Side-chain changes in a minibinder against an FAD dependent oxidoreductase

The target is an FAD dependent oxidoreductase from Cyanophyceae.

Target sequence: MVSYDWLVIGGGITGSTVAYELQAQGATVLLLESSPDLDNATCYSYGGLPFWAGSSPETRELCAEGLKLHRNLSNLLDQETEFREINLLLTVRENESVAETVKQYQDCEIPPQVLSVEESCELEPLLNPSAIAGSICFPHGHINPKKTNAAYLKAFTRLGGKVIYEAVQSLQFDNNKVIGVNTNYKTYYADNTVICAGGFTRELLTSIGVHIPLYFTHAELLETDPLELELKTLIMPANDQRLGLETTATAPDKEALWEKSGQELAAPVLDPGAIQFRDGHLCIGQISRTLSDPDATVDAAASEAWLREEIGTLLPALKDVPANWHRCLIAFSPHQQSIVSKLENYEGLSVFSGFTSPLLFAPVLARRFAKEI

Starting binder sequence: MRKKLTPEEREALKRRFKELSRRFIRLTNAAKNNGEDTPAEIIETHGQQDEVAEALDGPLGRILARFR

Computed backbone of the complex, before any changes:
């Protein structure tokens, strides 16, 4: 009998921010999350806030607003997010040109700082000087994504919001209006539904005949318990491979393949990087795959060996640390589109997913979403 | 060095991009409902989306996408 103003599908950072902002405006909101352990893309993020990276008026504004909000977010939500500013080192491989590489960063709001091999290793002593030609350094924001997500959910429930841990199987209709969702346990009703569920987002929309340019990668990483070693910076490659993989996998002639089981849309890539959180645990990544099945299996042992070899070349102290392999689905859209959109096919249905830098942008975009309704 | 857009030019390109995205979705849905492969119009519309996105953000404007 209970009918909500909003159903929010997905409890990662995108869903938790939207649910919080809607509830804060006085809406009655139910959030549905399939994983009671929150074993999702937010949980396995590096935690980076690239406030330096705005290259257009729109992204510069989002970066500035996001940074301002994050600096005060622990106080706003009355829960710790572990916000800090750290150095981001974008490593240039020993066989790459630093001069050519830095060109891709010249339009950023904060200009790049080029470091020699010696300067790079002085800033990050764990770097192998033989593995790099130098680095590009930026001031970077950092949070604990799991704690930040939990902070939003706790603030949401303090305001009277409801969270349930049940997987949404399908949408409930009255003619052309989405009036609710079905789980394995029951049907939940609301005037509006917003989908914040990554790779599940695409599958759910396809089941109702809606095809939007929203896709996903399988991201693989290693996660450690707290370690005594000290990694001082966030390490990522200056020349990444994942964006090329995403472009290849979403070429127009690939669209039909995304609808077929067992497809690999582009060859997998590895972008070696690592971060140490404030409690001392590390996240070491990242392999990216474009597999058409959200539940596709991979050879975890082979992936782990690949990650350890590549990270061991760059950061030798990390090669053999005790760690557990993990995989998550990361939603993306090929044109960096704003993802807050009513779907014209149905009344009462919106999507809030697939935008870039969700840790930095979701808090701002969620406020805008809630304000515009 | 990329050409700077006036605010008016930028708004026009953003409207154009929205129109192309709606067209892409309509064409894709129609093709799937008819059991068709990828019609030439879908390929053309995707190419036009790429051109407008590049004008708005440039080829280097995807740096933020690295942080997911």
């Amino acid at each position: 009998m209970v009918s909500y103003d909003w159903l929010v599908i997905g409890g990662g950072i995108t869903g938790s921010t939207v649910a919080y902002e809607l509830q804060a405006q006085g809406a009655t909101v139910l959030l549905l999350e399939s994983s009671p352990d929150l074993d999702n893309a937010t949980c396995y993020s590096y935690g980076g806030l690239p406030f330096w990276a705005g290259s257009s008026p729109e992204t510069r504004e989002l970066c500035a607003e996001g940074l301002k909000l994050h600096r005060n977010l622990s106080n706003l939500l009355d829960q710790e997010t572990e916000f800090r500013e750290i150095n981001l080192l974008l490593t240039v491989r020993e066989n790459e040109s630093v001069a050519e590489t830095v060109k891709q960063y010249q339009d950023c709001e904060i200009p790049p700082q080029v470091l020699s091999v010696e300067e790079s290793c002085e800033l990050e002593p764990l770097l192998n000087p033989s593995a790099i030609a130098g680095s590009i350094c930026f001031p970077h924001g950092h949070i604990n994504p799991k704690k930040t997500n939990a902070a939003y959910l706790k603030a949401f429930t303090r305001l009277g919001g409801k969270v349930i841990y049940e997987a949404v199987q399908s949408l409930q209709f009255d003619n052309n209006k989405v009036i609710g969702v079905n789980t394995n346990y029951k049907t939940y009703y609301a005037d509006n539904t917003v989908i914040c569920a990554g790779g599940f987002t695409r599958e759910l929309l396809t089941s109702i005949g809606v095809h939007i340019p929203l896709y996903f990668t399988h991201a693989e990483l290693l996660e450690t318990d707290p370690l005594e070693l000290e990694l001082k910076t966030l390490i990522m490659p200056a020349n990444d491979q994942r964006l090329g993989l995403e472009t290849t996998a979403t070429a127009p002639d690939k669209e039909a393949l995304w609808e077929k089981s067992g497809q690999e849309l582009a060859a997998p890539v590895l972008d070696p990087g690592a971060i140490q959180f404030r409690d001392g645990h590390l996240c070491i990544g990242q392999i990216s795959r474009t597999l058409s099945d959200p539940d596709a299996t991979v050879d975890a042992a082979a992936s782990e060996a690949w990650l350890r070899e590549e990270i061991g070349t760059l950061l030798p102290a990390l090669k053999d640390v005790p760690a557990n392999w993990h995989r998550c689905l990361i939603a993306f859209s090929p044109h960096q589109q704003s993802i807050v959109s009513k779907l014209e096919n149905y009344e009462g249905l919106s999507v809030f997913s697939g935008f870039t830098s969700p840790l930095l942008f979701a808090p701002v975009l969620a406020r805008r979403f809630a304000k515009e309704i | 060095m990329r050409k700077k857009l006036t605010p008016e030019e930028r708004e026009a390109l953003k409207r154009r991009f929205k129109e192309l995205s709606r067209r892409f979705i309509r064409l894709t849905n129609a093709a799937k409902n008819n059991g068709e492969d990828t019609p030439a119009e879908i390929i053309e519309t995707h190419g036009q989306q790429d051109e407008v996105a590049e004008a708005l953000d440039g080829p280097l404007g995807r740096i933020l996408a690295r942080f997911r």

All structures and binding outcomes here are computational predictions, and none has been measured.

Mutant 1. Does the binder hold the target more tightly with R66M? Result: Seemingly not; its predicted grip stays similar, so the starting design stands. Arg66, in the binder's third helix, forms a salt bridge with target Asp240 and hydrogen bonds with target Tyr105 and the backbone of Pro237 and Ala238. Methionine gives these up, yet still rests against Asp240 and keeps the backbone hydrogen bond to target Arg242. The charge appears dispensable.

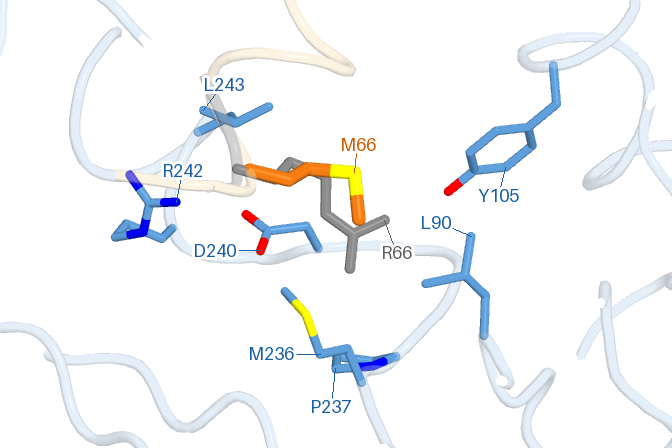
R66M near target Tyr105, Asp240 and Arg242, with the old side chain gray, the new one orange and target residues blue. Only one of the repeated predictions is pictured each time, with dashes for its possible hydrogen bonds; the description keeps to bonds found in a majority of the models.

Mutant 2. Would dropping K14R from the panel mean missing a better binder? Result: No, it is predicted to bind about the same, and Lys14 stays. From the binder's first helix, lysine and arginine both form a salt bridge with target Glu58, so one positive side chain seems to serve as well as the other.

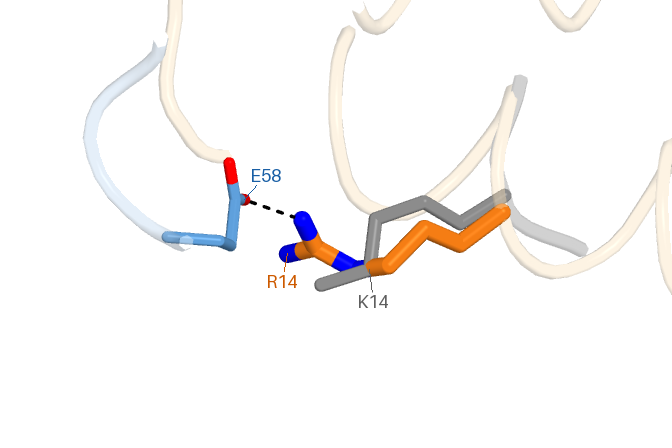
K14R beside target Glu58.

Mutant 3. What's the verdict on P39L? Result: Favorable: predicted binding improves greatly, and the change is carried forward. Pro39, at the start of the binder's second helix, has no lasting contact with the target, and leucine only grazes target Pro252 and Asp253. Elsewhere, binder Asn33 gains hydrogen bonds to target His211 and the Gly209 backbone, while binder Lys32 loses its bond to His211. Leucine's light contact hardly explains so large a gain; replacing the rigid proline may let this region settle better.

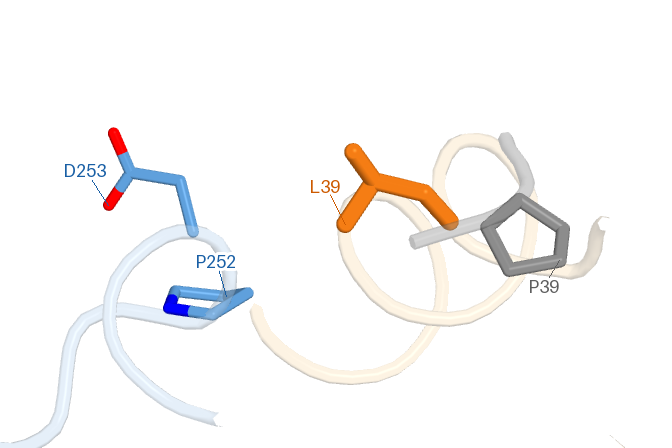
P39L beside target Pro252 and Asp253.

Mutant 4. Does I43F tighten the binder's hold? Result: Seemingly not; its predicted grip is far looser than that of the best design so far, so Ile43 stays. This isoleucine in the binder's second helix lies against target Pro252. With phenylalanine, the binder cannot be placed reliably on the target. The ring may be too bulky, but there are no dependable new contacts to confirm that.

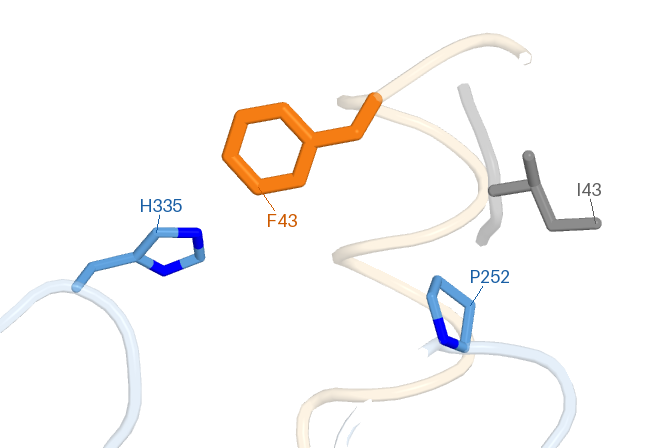
I43F near target Pro252 and His335, with the mutant overlaid on the earlier design's pose.

Mutant 5. Would leaving out K14Y mean overlooking a better binder? Result: No, its computed binding is about the same, and the change is not kept. Binder Lys14 touches target Glu58 and pairs with its charge, whereas tyrosine finds no regular partner. This salt bridge apparently adds little, as is common for charge pairs that compete with water.

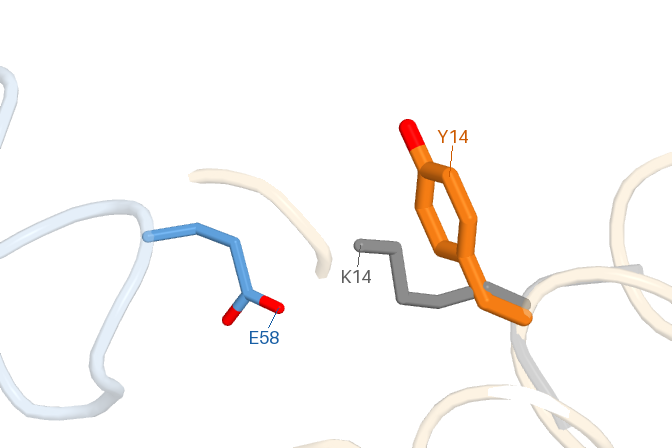
K14Y near target Glu58.

Mutant 6. How does L60S fare? Result: Favorably: predicted binding improves, making this the best design so far. Leu60, in the binder's third helix, leans on target Ser55, Asp107 and Cys108. Serine stays against Asp107 and hydrogen-bonds to the target backbone at Gln104 and Asp107. Binder Ile63 also reaches target Cys108, and binder Leu64 reaches target Cys63. A polar side chain probably suits this stretch of available backbone better than an oily one.

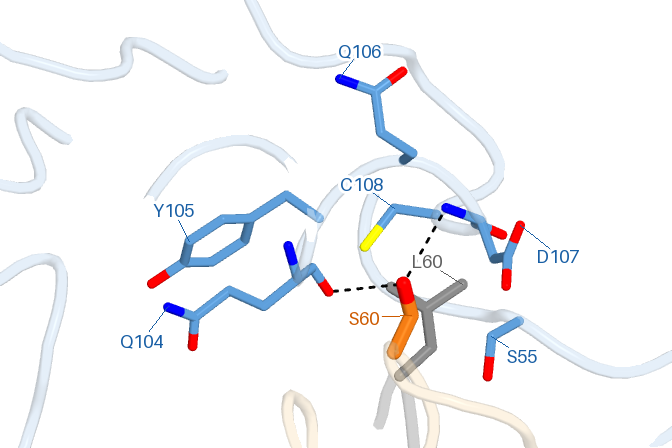
L60S among target Ser55, Gln104, Asp107 and Cys108.

Mutant 7. Does the N33E mutant cling more firmly? Result: Seemingly not; its modelled grip loosens, and Asn33 stays in the binder's first helix. Glutamate preserves asparagine's hydrogen bond to target His211 but loses the one to the backbone of target Gly209. Binder Asn29 also lets go of the His211 backbone. A likely reason is that an amide can donate a hydrogen bond to a backbone carbonyl, while a charged carboxylate cannot.

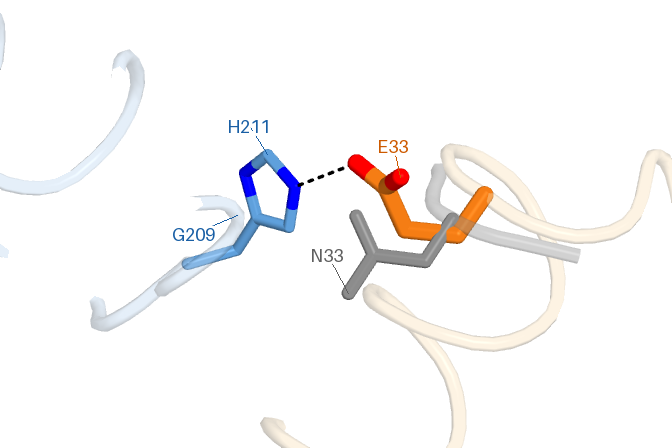
N33E beside target Gly209 and His211.

Mutant 8. Would discarding R10Y+P59H+S60H cost the panel a better binder? Result: No, drop it; predicted binding declines sharply. In the binder's first helix, Tyr10 trades arginine's salt bridge with target Glu58 for contact with target Ser56. In a binder loop, Pro59 skims target Gln104 and Asp107, whereas His59 bonds through its backbone to Ser56. Binder His60 leaves serine's partners for the backbone of target His335, and binder Phe67 loses a backbone hydrogen bond to target Ser357. The new partners suggest a shifted binder, but no single change can be blamed.

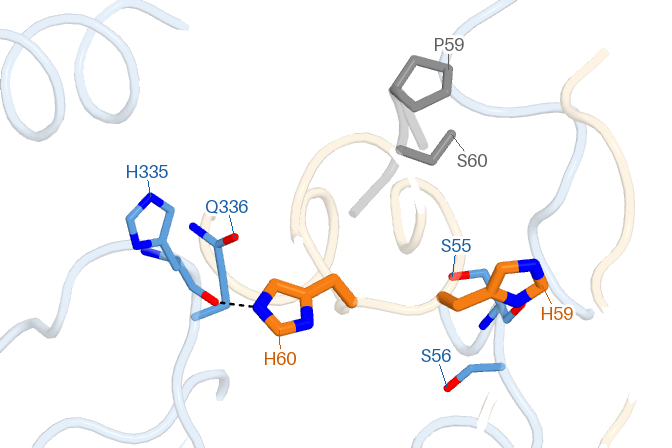
P59H+S60H near target Ser55, Ser56, His335 and Gln336, with the old binder overlaid on the new pose.

Mutant 9. What's the verdict on I43Y+R62L+L64Y? Result: Unfavorable, with much weaker predicted binding, so none of these is kept. Binder Tyr43 adds hydrogen bonds to target Asp253, while Leu62 in the third helix only brushes target Leu243, where arginine sits snugly. Binder Tyr64 loses leucine's contacts with target Pro50, Ala53 and Cys63, keeps Thr59 and Phe361, and picks up Thr356. Either tyrosine may be too large for its site, though the effects of the changes cannot be separated.

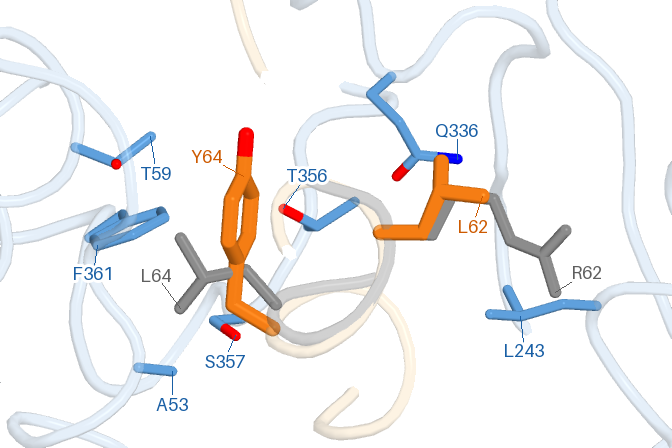
R62L+L64Y among target Ala53, Thr59, Leu243, Thr356 and Phe361.

Mutant 10. Does I42M+I43T+A53V give a tighter hold? Result: Seemingly yes; predicted binding improves, and all three changes in the binder's second helix are carried forward. Ile42 scarcely reaches target Pro252, whereas Met42 lies against target Glu255. Thr43 has less contact with Pro252 than isoleucine does, and Val53 meets target His335, which alanine does not steadily reach. Binder Leu39 also settles onto target Pro252 and Asp253, and binder Lys32 bonds to the Glu255 backbone. A closer overall fit is plausible, with the credit belonging to the set.

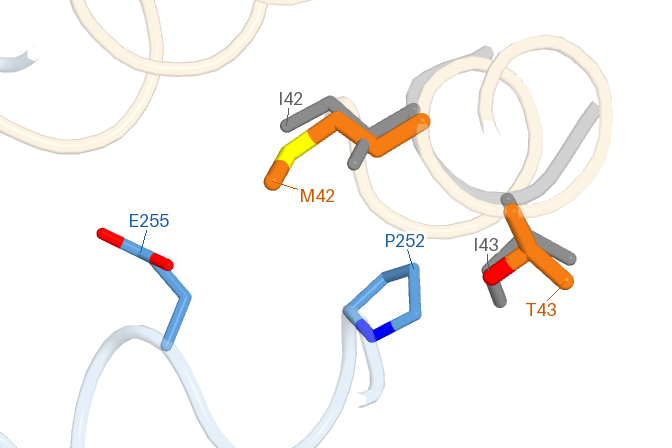
I42M+I43T beside target Pro252 and Glu255.

Mutant 11. Would passing over R66M, now made on the best design so far, mean missing a better binder? Result: No, it is again expected to bind about the same, and binder Arg66 stays. Methionine lies against target Tyr105 and Asp240 without arginine's side-chain hydrogen bonds or salt bridge, and the backbone bond to target Arg242 survives. Packing and backbone contact may be what this position mainly supplies.

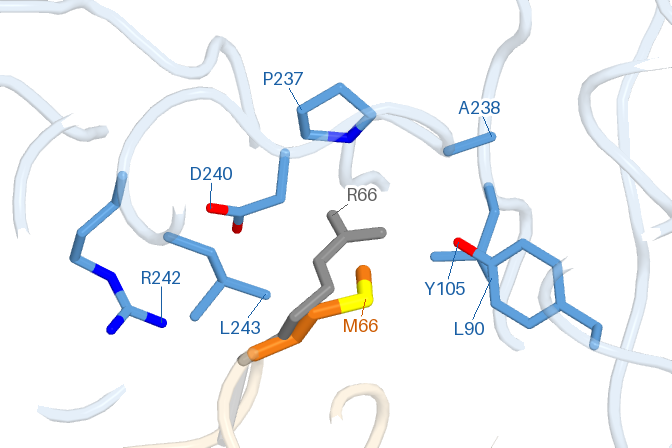
R66M among target Tyr105, Pro237, Ala238, Asp240 and Arg242.

Mutant 12. How does L39M come out? Result: Neutral. Predicted binding is essentially unchanged, so binder Leu39 remains. Leucine and methionine both rest on the target loop at Pro252 and Asp253. Both are hydrophobic and comfortable in a helix, which probably makes them interchangeable here.

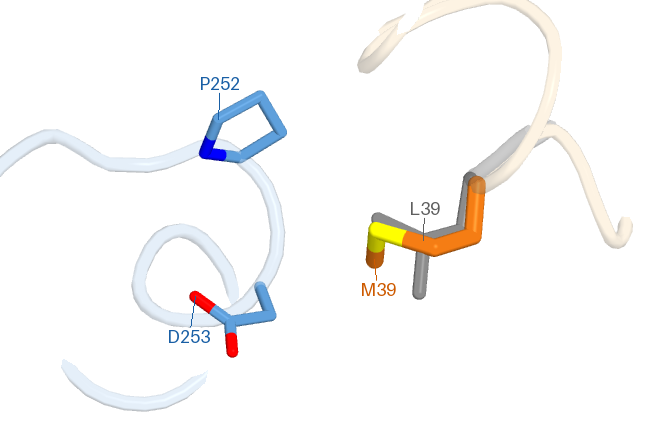
L39M beside target Pro252 and Asp253.

Mutant 13. Does T28K+K32H+M42K grip the target more tightly? Result: Seemingly not; its predicted hold is far weaker, and the changes are set aside. In the best design so far, binder Thr28 and Met42 touch target Glu255, while Lys32, a turn beyond Thr28 in the first helix, forms salt bridges with target Glu255 and Glu259. The mutant has no trustworthy bound arrangement, so its contacts cannot explain the loss. Broken salt bridges or crowding by the new lysines are possibilities.

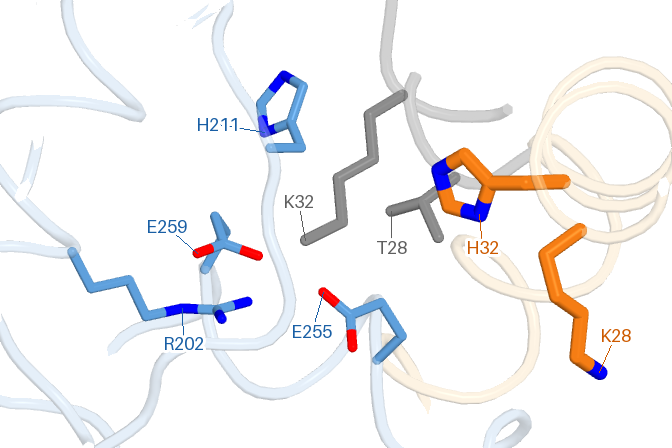
T28K+K32H near target Arg202, His211, Glu255 and Glu259, with the mutant overlaid on the earlier design's pose.

Mutant 14. Would cutting N33D from the panel sacrifice a better binder? Result: No, drop it; computed binding declines. Binder Asn33 hydrogen-bonds to target His211 and the Gly209 backbone, but aspartate makes only glancing contact with His211. Binder Asn29, Lys32 and Ser60 also lose hydrogen bonds to the target backbone. Since aspartate nearly matches asparagine in size, and glutamate also does worse, swapping the amide for a negative charge is the likely cause.

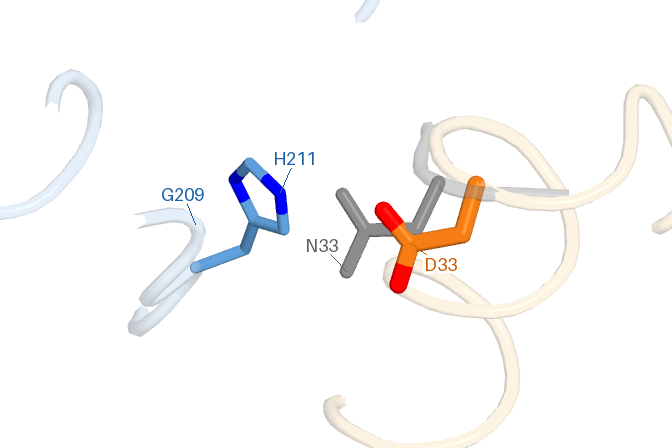
N33D near target Gly209 and His211.

Mutant 15. What's the verdict on S60H alone? Result: Neutral. Predicted binding holds about level, and binder Ser60 stays. Serine here hydrogen-bonds to the target backbone at Gln104, Gln106 and Asp107. Histidine simply leans on Gln104, while binder Asp57 gains a hydrogen bond to target Ser56, perhaps in compensation. Serine's bonds thus seem replaceable, and S60H by itself is unlikely to explain mutant 8, although the surrounding sequence differs.

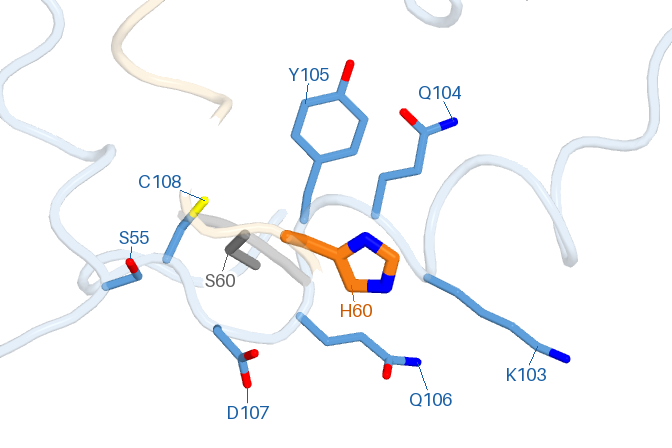
S60H among target Ser55, Gln104, Gln106 and Asp107.

The best design overall is mutant 10, which carries P39L+I42M+I43T+A53V+L60S. It is predicted to bind far better than the start, with a confidently modelled interface.

Final binder sequence: MRKKLTPEEREALKRRFKELSRRFIRLTNAAKNNGEDTLAEMTETHGQQDEVVEALDGPSGRILARFR

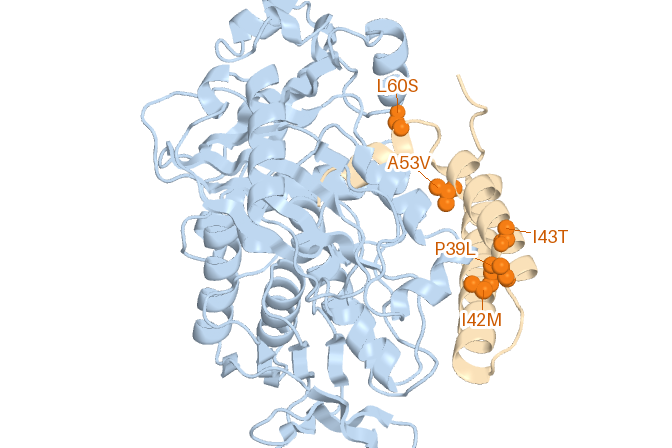
The whole final complex, with the target pale blue, the binder pale orange and side chains that differ from the start as orange spheres.

What does this target want from a binder? The predictions favor hydrophobic leucine or methionine over proline at binder position 39, facing target Pro252 and Asp253. They favor asparagine at binder position 33, bridging target Gly209 and His211, and a polar residue over leucine at position 60, where serine and histidine do similarly. Binder Met42, Thr43 and Val53 are favored as a group, along target Glu255, Pro252 and His335.

In the model, the binder's tail also carries much of the interface: hydrophobic Ile63, Leu64 and Phe67 cover a target patch including Pro50, Trp52 and Phe361, and binder Arg68 pairs with target Glu246. Farther away, binder Lys32 offers a positive charge to target Glu255 and Glu259. None of these is changed alone, so their value is inferred from contacts. Binder positions 14 and 66 tolerate losing their salt bridges.

The predictions argue against acidic residues at binder position 33 and against phenylalanine, and perhaps other large rings, at position 43. They also disfavor R10Y+P59H+S60H, I43Y+R62L+L64Y and T28K+K32H+M42K as combinations.